A histidine on one helix of a thioredoxin-like protein from Gymnophiona marked the site studied here, with two glutamates and a methionine close by on the same helix. The binder was a nanobody. Every structure and binding outcome described here was computed rather than measured.

Target sequence: MVVREITSEEMFHQVLMMSYGTPVIAIFKASWCGACNSIIPYFHDLSNQFNGFLFLEIDVNKVQVLFDSFGIGLYPTFILFKGGYKRSEFNGADPSRLQAEIENLNNY

Starting nanobody: QVQLQESGGGLVQAGGSLRLSCAVSGITISTYIMYWYRQAPGKQRELVAIILTSGTTLYADSAKGRFTISRDNTKNTVYLQMDNLKPEDTAVYYCNARSRYGNYWGQGTQVTVSS

A model of the two together, with the target as the first chain:
Amino acid sequence: MVVREITSEEMFHQVLMMSYGTPVIAIFKASWCGACNSIIPYFHDLSNQFNGFLFLEIDVNKVQVLFDSFGIGLYPTFILFKGGYKRSEFNGADPSRLQAEIENLNNY
Amino acid sequence: QVQLQESGGGLVQAGGSLRLSCAVSGITISTYIMYWYRQAPGKQRELVAIILTSGTTLYADSAKGRFTISRDNTKNTVYLQMDNLKPEDTAVYYCNARSRYGNYWGQGTQVTVSS
Repeated sequence: MVVREITSEEMFHQVLMMSYGTPVIAIFKASWCGACNSIIPYFHDLSNQFNGFLFLEIDVNKVQVLFDSFGIGLYPTFILFKGGYKRSEFNGADPSRLQAEIENLNNY
Repeated sequence: QVQLQESGGGLVQAGGSLRLSCAVSGITISTYIMYWYRQAPGKQRELVAIILTSGTTLYADSAKGRFTISRDNTKNTVYLQMDNLKPEDTAVYYCNARSRYGNYWGQGTQVTVSS
């Protein structure tokens, strides 16, 4: 599955609702964020391994309103959704944590 | 103090209709994205319908063609019209308002659809 770039708040909600039955993981990132840039290739690799998930990229420079709405102050931050509802949230560029969180949501 | 108060739930026969209301005080709903969620016994809470600040509406597949979200900005109230109700629609229904300024939930209203 290909990682989708979110370009607006409206697009985010449209994608979330269209993917209602699909678990979703979103990375909240910045282009200037070194930790974000270091984990993004692995995030893309996971998108190919977990075909039943929808992977979203959200850049603060493009969609700051979503960062404000979710209270995001640390980069990268990951939020996981299922049924349109936030299930978990964590921050930091930790590949093992990222995979574990995806596996946990996959088992629900 | 922000309050979201749902009403209009109850017991209805399958095929029937209900109109839920979410009366809001303490914020102006026109600047918030308004959501309806539901939670059936033993299940996780799930999104049912959204009305964006633009007025664009979005629905879960299970609700499309049967449910209609709307708002009346002069009454500061959001509605969910539910038609052709099915037993699987039985749940507590929650109103949610979200923006960059806050995230507020109602207490919920019970909808029970008998077969």

Numbering ran sequentially along each chain, without an antibody scheme. At the start, binder Y35, I50, L52 and L58 surrounded the histidine, target H13. The binder's framework met target Y20, G83 to Y85 and R87, while R100 in CDR3 rested on target D68. Each candidate was made from, and compared with, the best design so far, called the incumbent.

## Candidate 1: Y101R

The predicted effect of Y101R on binding was essentially null. Neither tyrosine nor arginine at this CDR3 position touched the target consistently, so the added charge apparently had no partner. The starting design remained the incumbent.

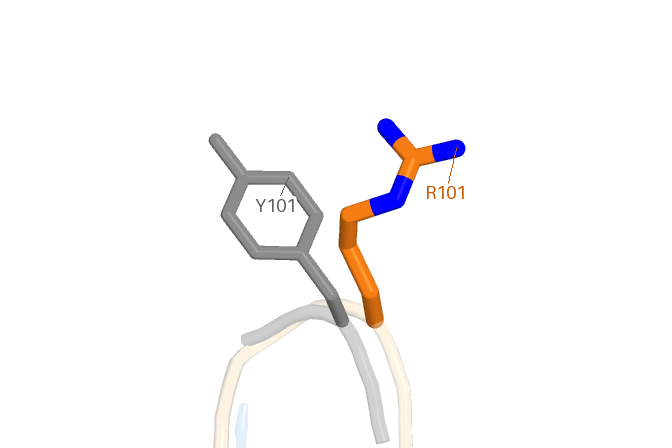
Y101R is shown with the old side chain gray and the new one orange; target residues, blue in other close-ups, were too distant to be drawn. Throughout, dashed lines are the polar contacts of just the one model drawn; the description keeps to bonds found in a majority of the models.

## Candidate 2: I50V

Once I50V was introduced, the modelled interaction strengthened greatly. Valine, one carbon smaller, kept this CDR2 position against target H13 and M17, and binder R98 newly met target S69. The smaller side chain may have let the surfaces settle together, although the contacts hardly explained so large a gain. This candidate became the incumbent.

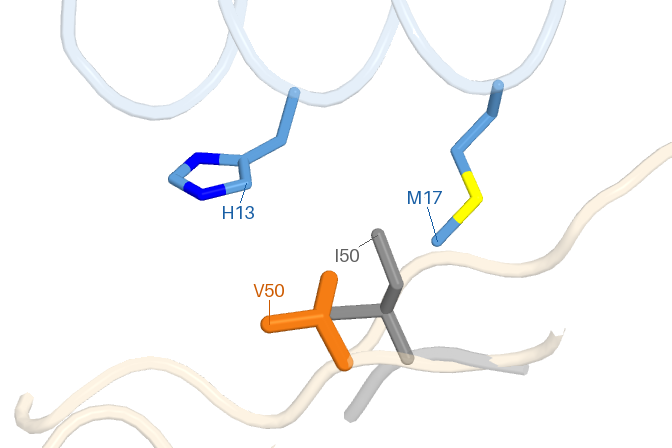
I50V is shown with target H13 and M17.

## Candidate 3: L52Y and Y59A

Together, L52Y and Y59A seemed to leave predicted affinity far lower, and they were discarded. In CDR2, L52 had lain against target E10 and H13, while Y59 only grazed target M17. The candidate could not be placed reliably. Tyrosine may have crowded the helix, but neither substitution was tested alone.

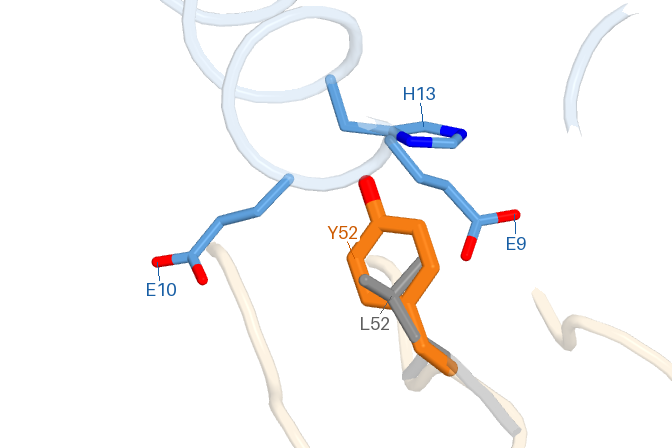
L52Y is laid onto the earlier pose beside target E9, E10 and H13.

## Candidate 4: Y59K

Y59K was computed to make little difference to binding. Lysine brushed target M17 as lightly as tyrosine had, suggesting a peripheral position with no need for a ring. Binder S62 gained contact with target Y20, but the incumbent stood.

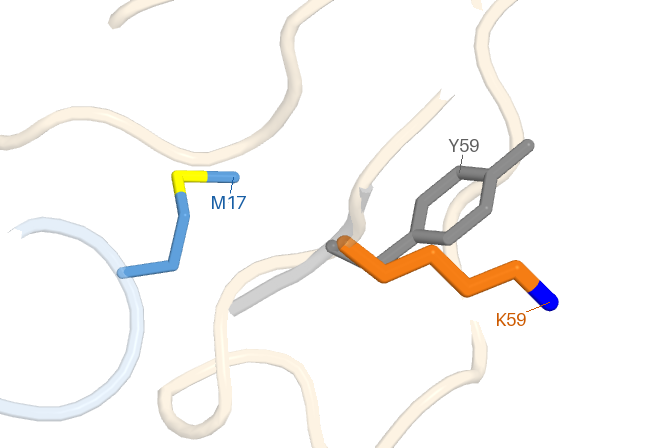
Y59K is shown with target M17.

## Candidate 5: R98N

With R98N, the modelled association seemed to hold. In CDR3, arginine had leaned on target S69 and F70, whereas asparagine hydrogen-bonded to the S69 backbone, perhaps offsetting the lost packing. Binder Q44 also reached target Y108. The substitution was not kept.

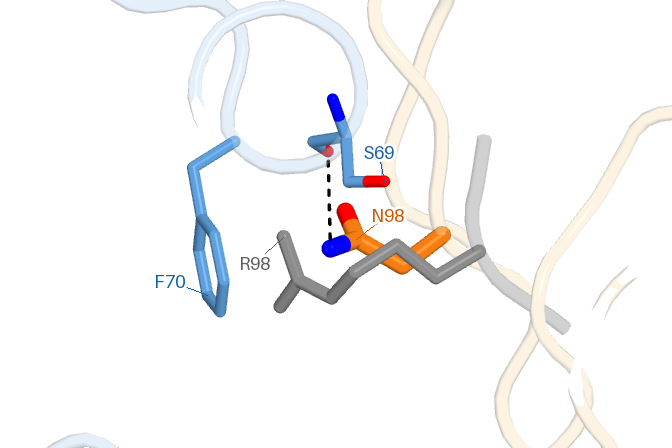
R98N is shown with target S69 and F70.

## Candidate 6: R98L and N103D

The predicted effect of R98L with N103D was favorable, and both were carried forward. Leucine covered target S69 and F70 without arginine's charge, and binder R100 gained a main-chain hydrogen bond with target D68. Position 103, also in CDR3, made no lasting contact before or after. Leucine was thus the more direct explanation, but the credit could not be divided.

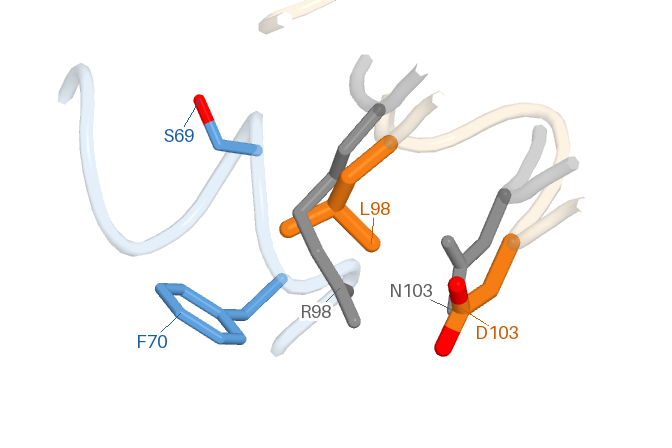
R98L and N103D are shown with target S69 and F70.

## Candidate 7: V50Y and Y59W

Once V50Y and Y59W were introduced, the computed interaction weakened sharply, and no dependable pose emerged. A tyrosine ring plausibly overfilled valine's place against target H13 and M17, although tryptophan at the edge of M17 may also have interfered. Neither was retained.

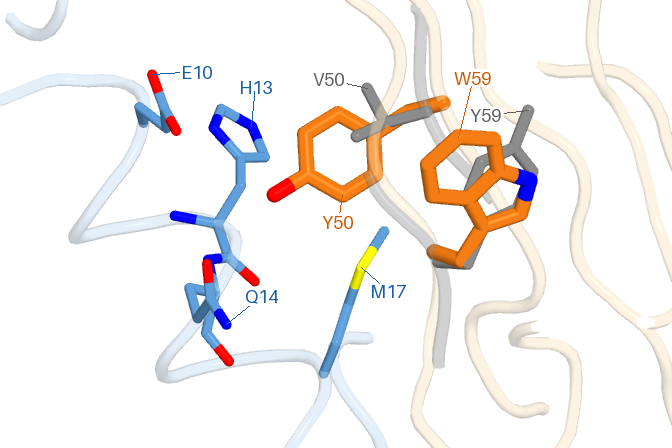
V50Y and Y59W are laid onto the earlier pose beside target E10, H13, Q14 and M17.

## Candidate 8: V50K and L58Y

V50K with L58Y appeared to leave expected affinity much lower, and the incumbent stayed. Both CDR2 residues had touched target H13 and M17, with L58 also reaching target E10; afterwards the binder's placement was uncertain. Burying a lysine charge, adding aromatic bulk, or both could have been responsible.

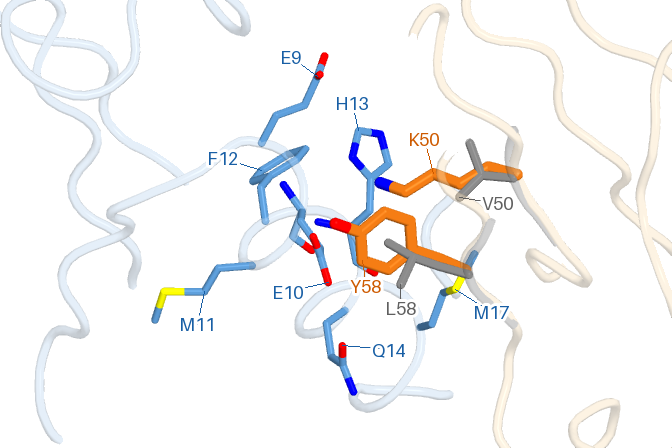
V50K and L58Y are laid onto the earlier pose beside target E9 to Q14 and M17.

## Candidate 9: S99T

S99T was predicted to impair binding severely and was set aside. This CDR3 serine had only skimmed target D68 and S69, yet threonine left no well-defined complex. Such light contacts did not explain the loss; the branched side chain may have disturbed the loop's shape.

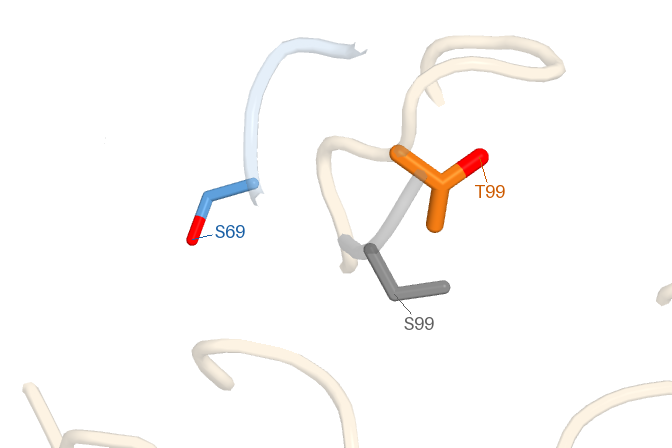
S99T is shown with target S69.

## Candidate 10: L52N

With L52N, the modelled association deteriorated markedly. Leucine had rested on target E9 and H13, whereas asparagine gave no trustworthy pose and was dropped. The two are similar in size, which suggested that leucine's nonpolar surface mattered here.

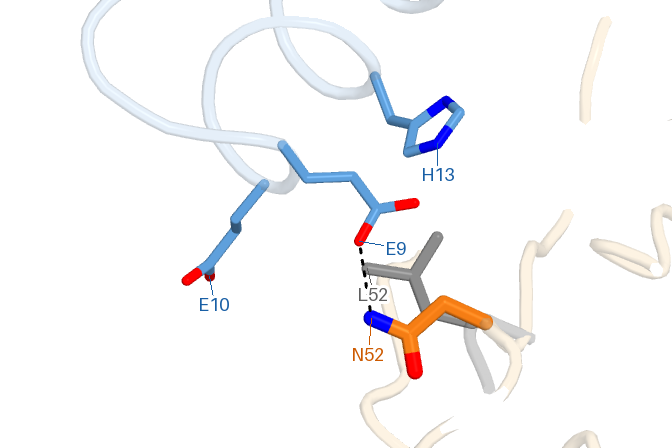
L52N is shown with target E9, E10 and H13.

## Candidate 11: V50D and L58V

The computed effect of V50D with L58V was strongly unfavorable. Both positions left target H13 and M17 as the binder adopted a different pose, in which D50 hydrogen-bonded to target T7 and V58 had no stable partner. The cost of burying a carboxylate, or valine's shorter reach, may have undone the original fit. The incumbent was unchanged.

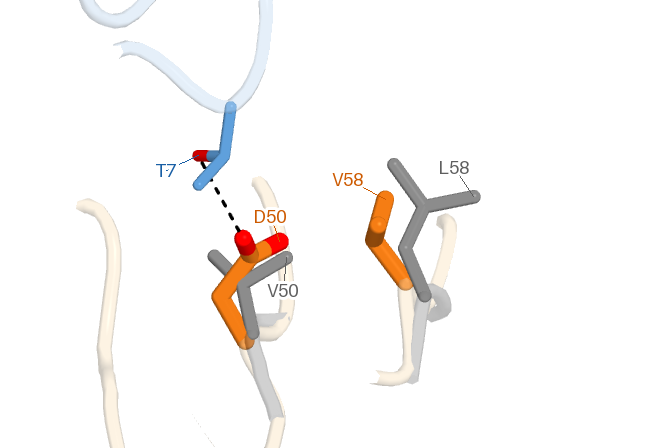
V50D and L58V are shown with target T7, the old binder laid onto the new pose.

## Candidate 12: I33R

Once I33R was introduced, the predicted interaction weakened greatly. This CDR1 isoleucine had lightly touched target E9, H13 and S69. Arginine formed a salt bridge with E9 and lay against S69, hydrogen-bonding to it. These apparently attractive contacts did not account for the loss, and the candidate was discarded.

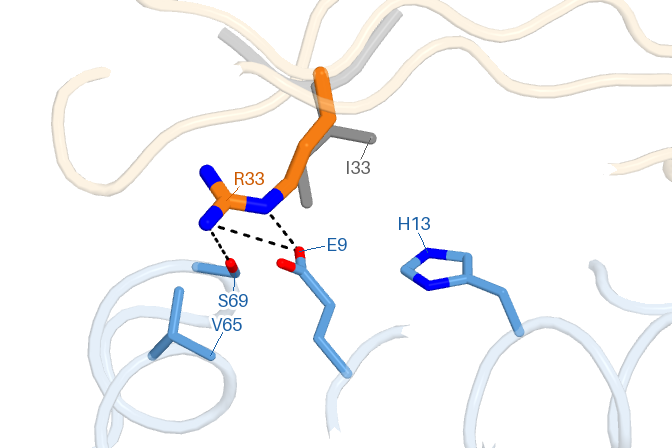
I33R is shown with target E9, H13, V65 and S69.

## Candidate 13: Y35F and Y59M

Y35F with Y59M seemed to leave computed affinity far lower, and neither was kept. In CDR1, Y35 had pressed against target H13 and hydrogen-bonded to it, while Y59 scarcely met target M17. No reliable pose remained. Since position 59 had tolerated lysine, loss of the Y35 hydroxyl was the likelier cause, though it was not isolated.

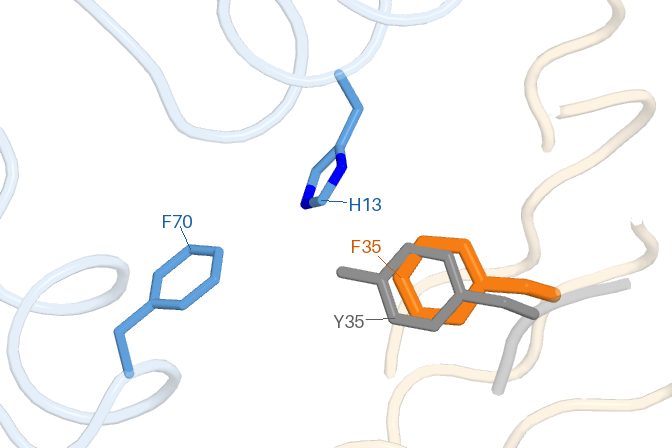
Y35F is shown with target H13 and F70.

## Candidate 14: I33H

I33H was modelled as a large impairment and was rejected. Histidine replaced isoleucine's glancing contacts with packing and a hydrogen bond to target E9, but binder V50 lost target H13 and binder L58 lost target E10. As with arginine, a larger polar residue here may have engaged E9 at the expense of the overall fit.

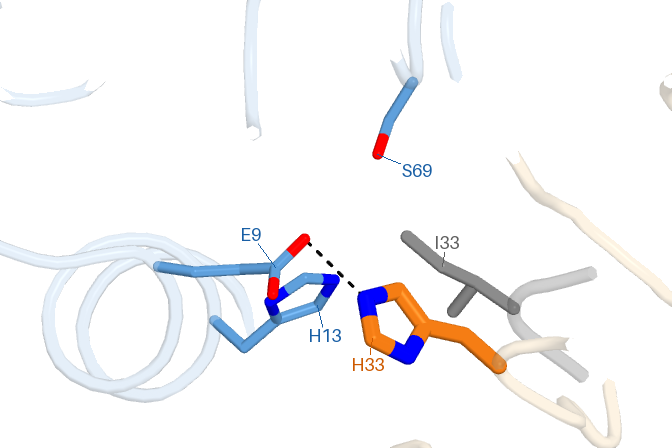
I33H is shown with target E9, H13 and S69.

## Candidate 15: Y35D

With Y35D, the predicted association deteriorated steeply, and the incumbent remained. Aspartate removed both the ring and the hydroxyl that had met target H13, and the binder could no longer be positioned with confidence. Together with the phenylalanine candidate, this suggested a need for a hydrogen-bonding group held at tyrosine's reach.

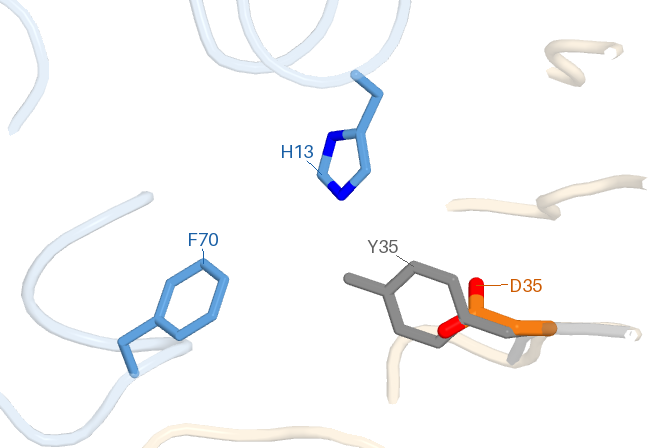
Y35D is laid onto the earlier pose beside target H13 and F70.

## Candidate 16: L52F and R100K

The expected effect of L52F with R100K on binding was highly unfavorable. L52 had contacted target E9 and H13, and R100 had lain on target D68, bonded backbone to backbone. The candidate had no credible pose and was dropped. Lysine could in principle keep a backbone bond, so aromatic crowding at position 52 was again plausible but unproven.

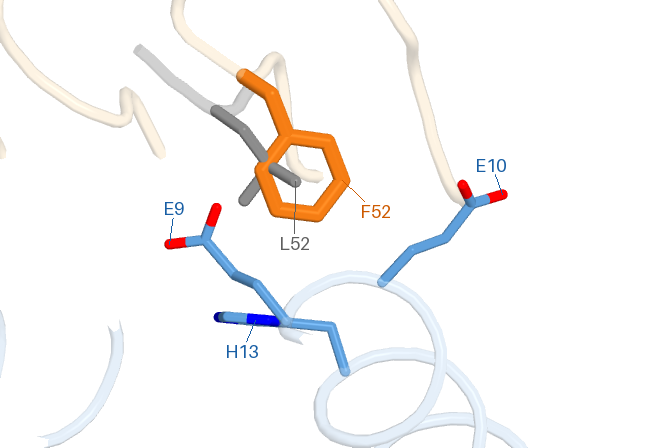
L52F is shown with target E9, E10 and H13.

## Candidate 17: T53R

Once T53R was introduced, the modelled interaction strengthened, giving a new incumbent. This CDR2 threonine had made no persistent contact, whereas arginine formed a salt bridge with target E9 and a hydrogen bond to target S69. Arginine at position 33 had found the same partners, but from position 53 it presumably reached them without straining the interface.

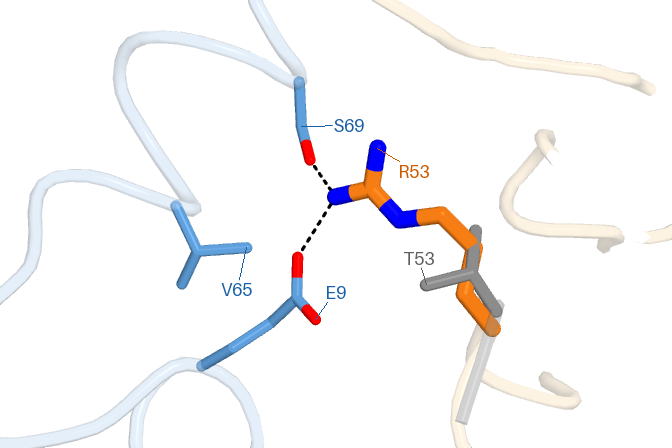
T53R is shown with target E9, V65 and S69.

## Candidate 18: L52V

L52V appeared to leave predicted affinity lower. Leucine had spanned target E9, E10 and H13, but valine retained only E9. Nonpolar character without sufficient length seemed inadequate, and leucine stayed.

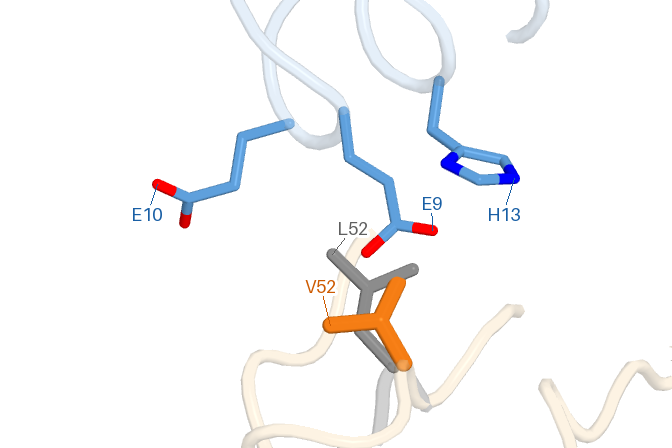
L52V is shown with target E9, E10 and H13.

## Candidate 19: L98S

L98S was computed to impair binding heavily and was not adopted. Leucine had covered target S69 and F70, while serine merely brushed S69. It apparently supplied neither the packing of leucine or arginine nor the backbone hydrogen bond made by asparagine.

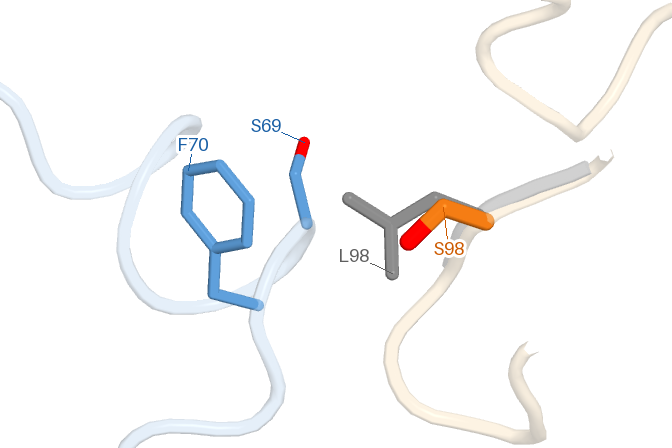
L98S is shown with target S69 and F70.

## The resulting design and the target's preferences

The best design was candidate 17, which carried I50V, T53R, R98L and N103D. It was predicted to bind far better than the starting nanobody, through a confidently modelled interface.

Final sequence: QVQLQESGGGLVQAGGSLRLSCAVSGITISTYIMYWYRQAPGKQRELVAVILRSGTTLYADSAKGRFTISRDNTKNTVYLQMDNLKPEDTAVYYCNALSRYGDYWGQGTQVTVSS

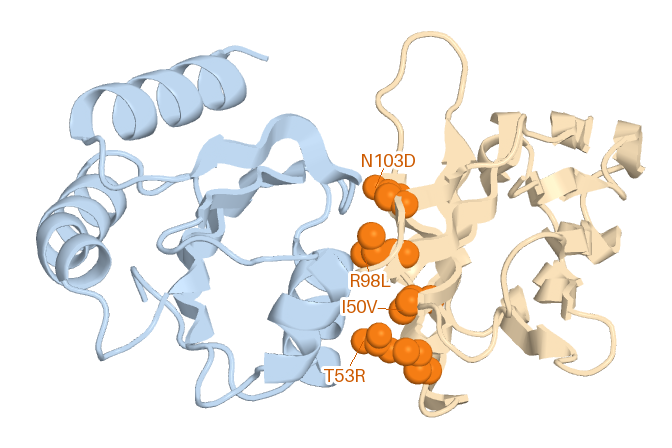
The whole final complex is shown with the target pale blue, the binder pale orange and the side chains that differ from the start as orange spheres.

Around target H13 and M17, the predictions favored a hydrogen-bonding tyrosine at binder position 35 and closely sized aliphatic residues: valine at 50, leucine at 52 and, on paired evidence only, leucine at 58. They also favored leucine at 98 against target S69 and F70, and arginine at 53 reaching target E9 and S69. Binder R100 held target D68 through its backbone. Framework Y37, R45, L47 and W105 covered target G83 to Y85 but were never varied.

The predictions disfavored arginine or histidine at binder position 33, asparagine or valine at 52, aspartate at 35, serine at 98 and threonine at 99. Charge at 50, aromatic rings at 50 or 52 and phenylalanine at 35 also fared poorly, though always alongside another substitution. Overall, they favored a snug, largely nonpolar fit around the target histidine, with a salt bridge added from the rim.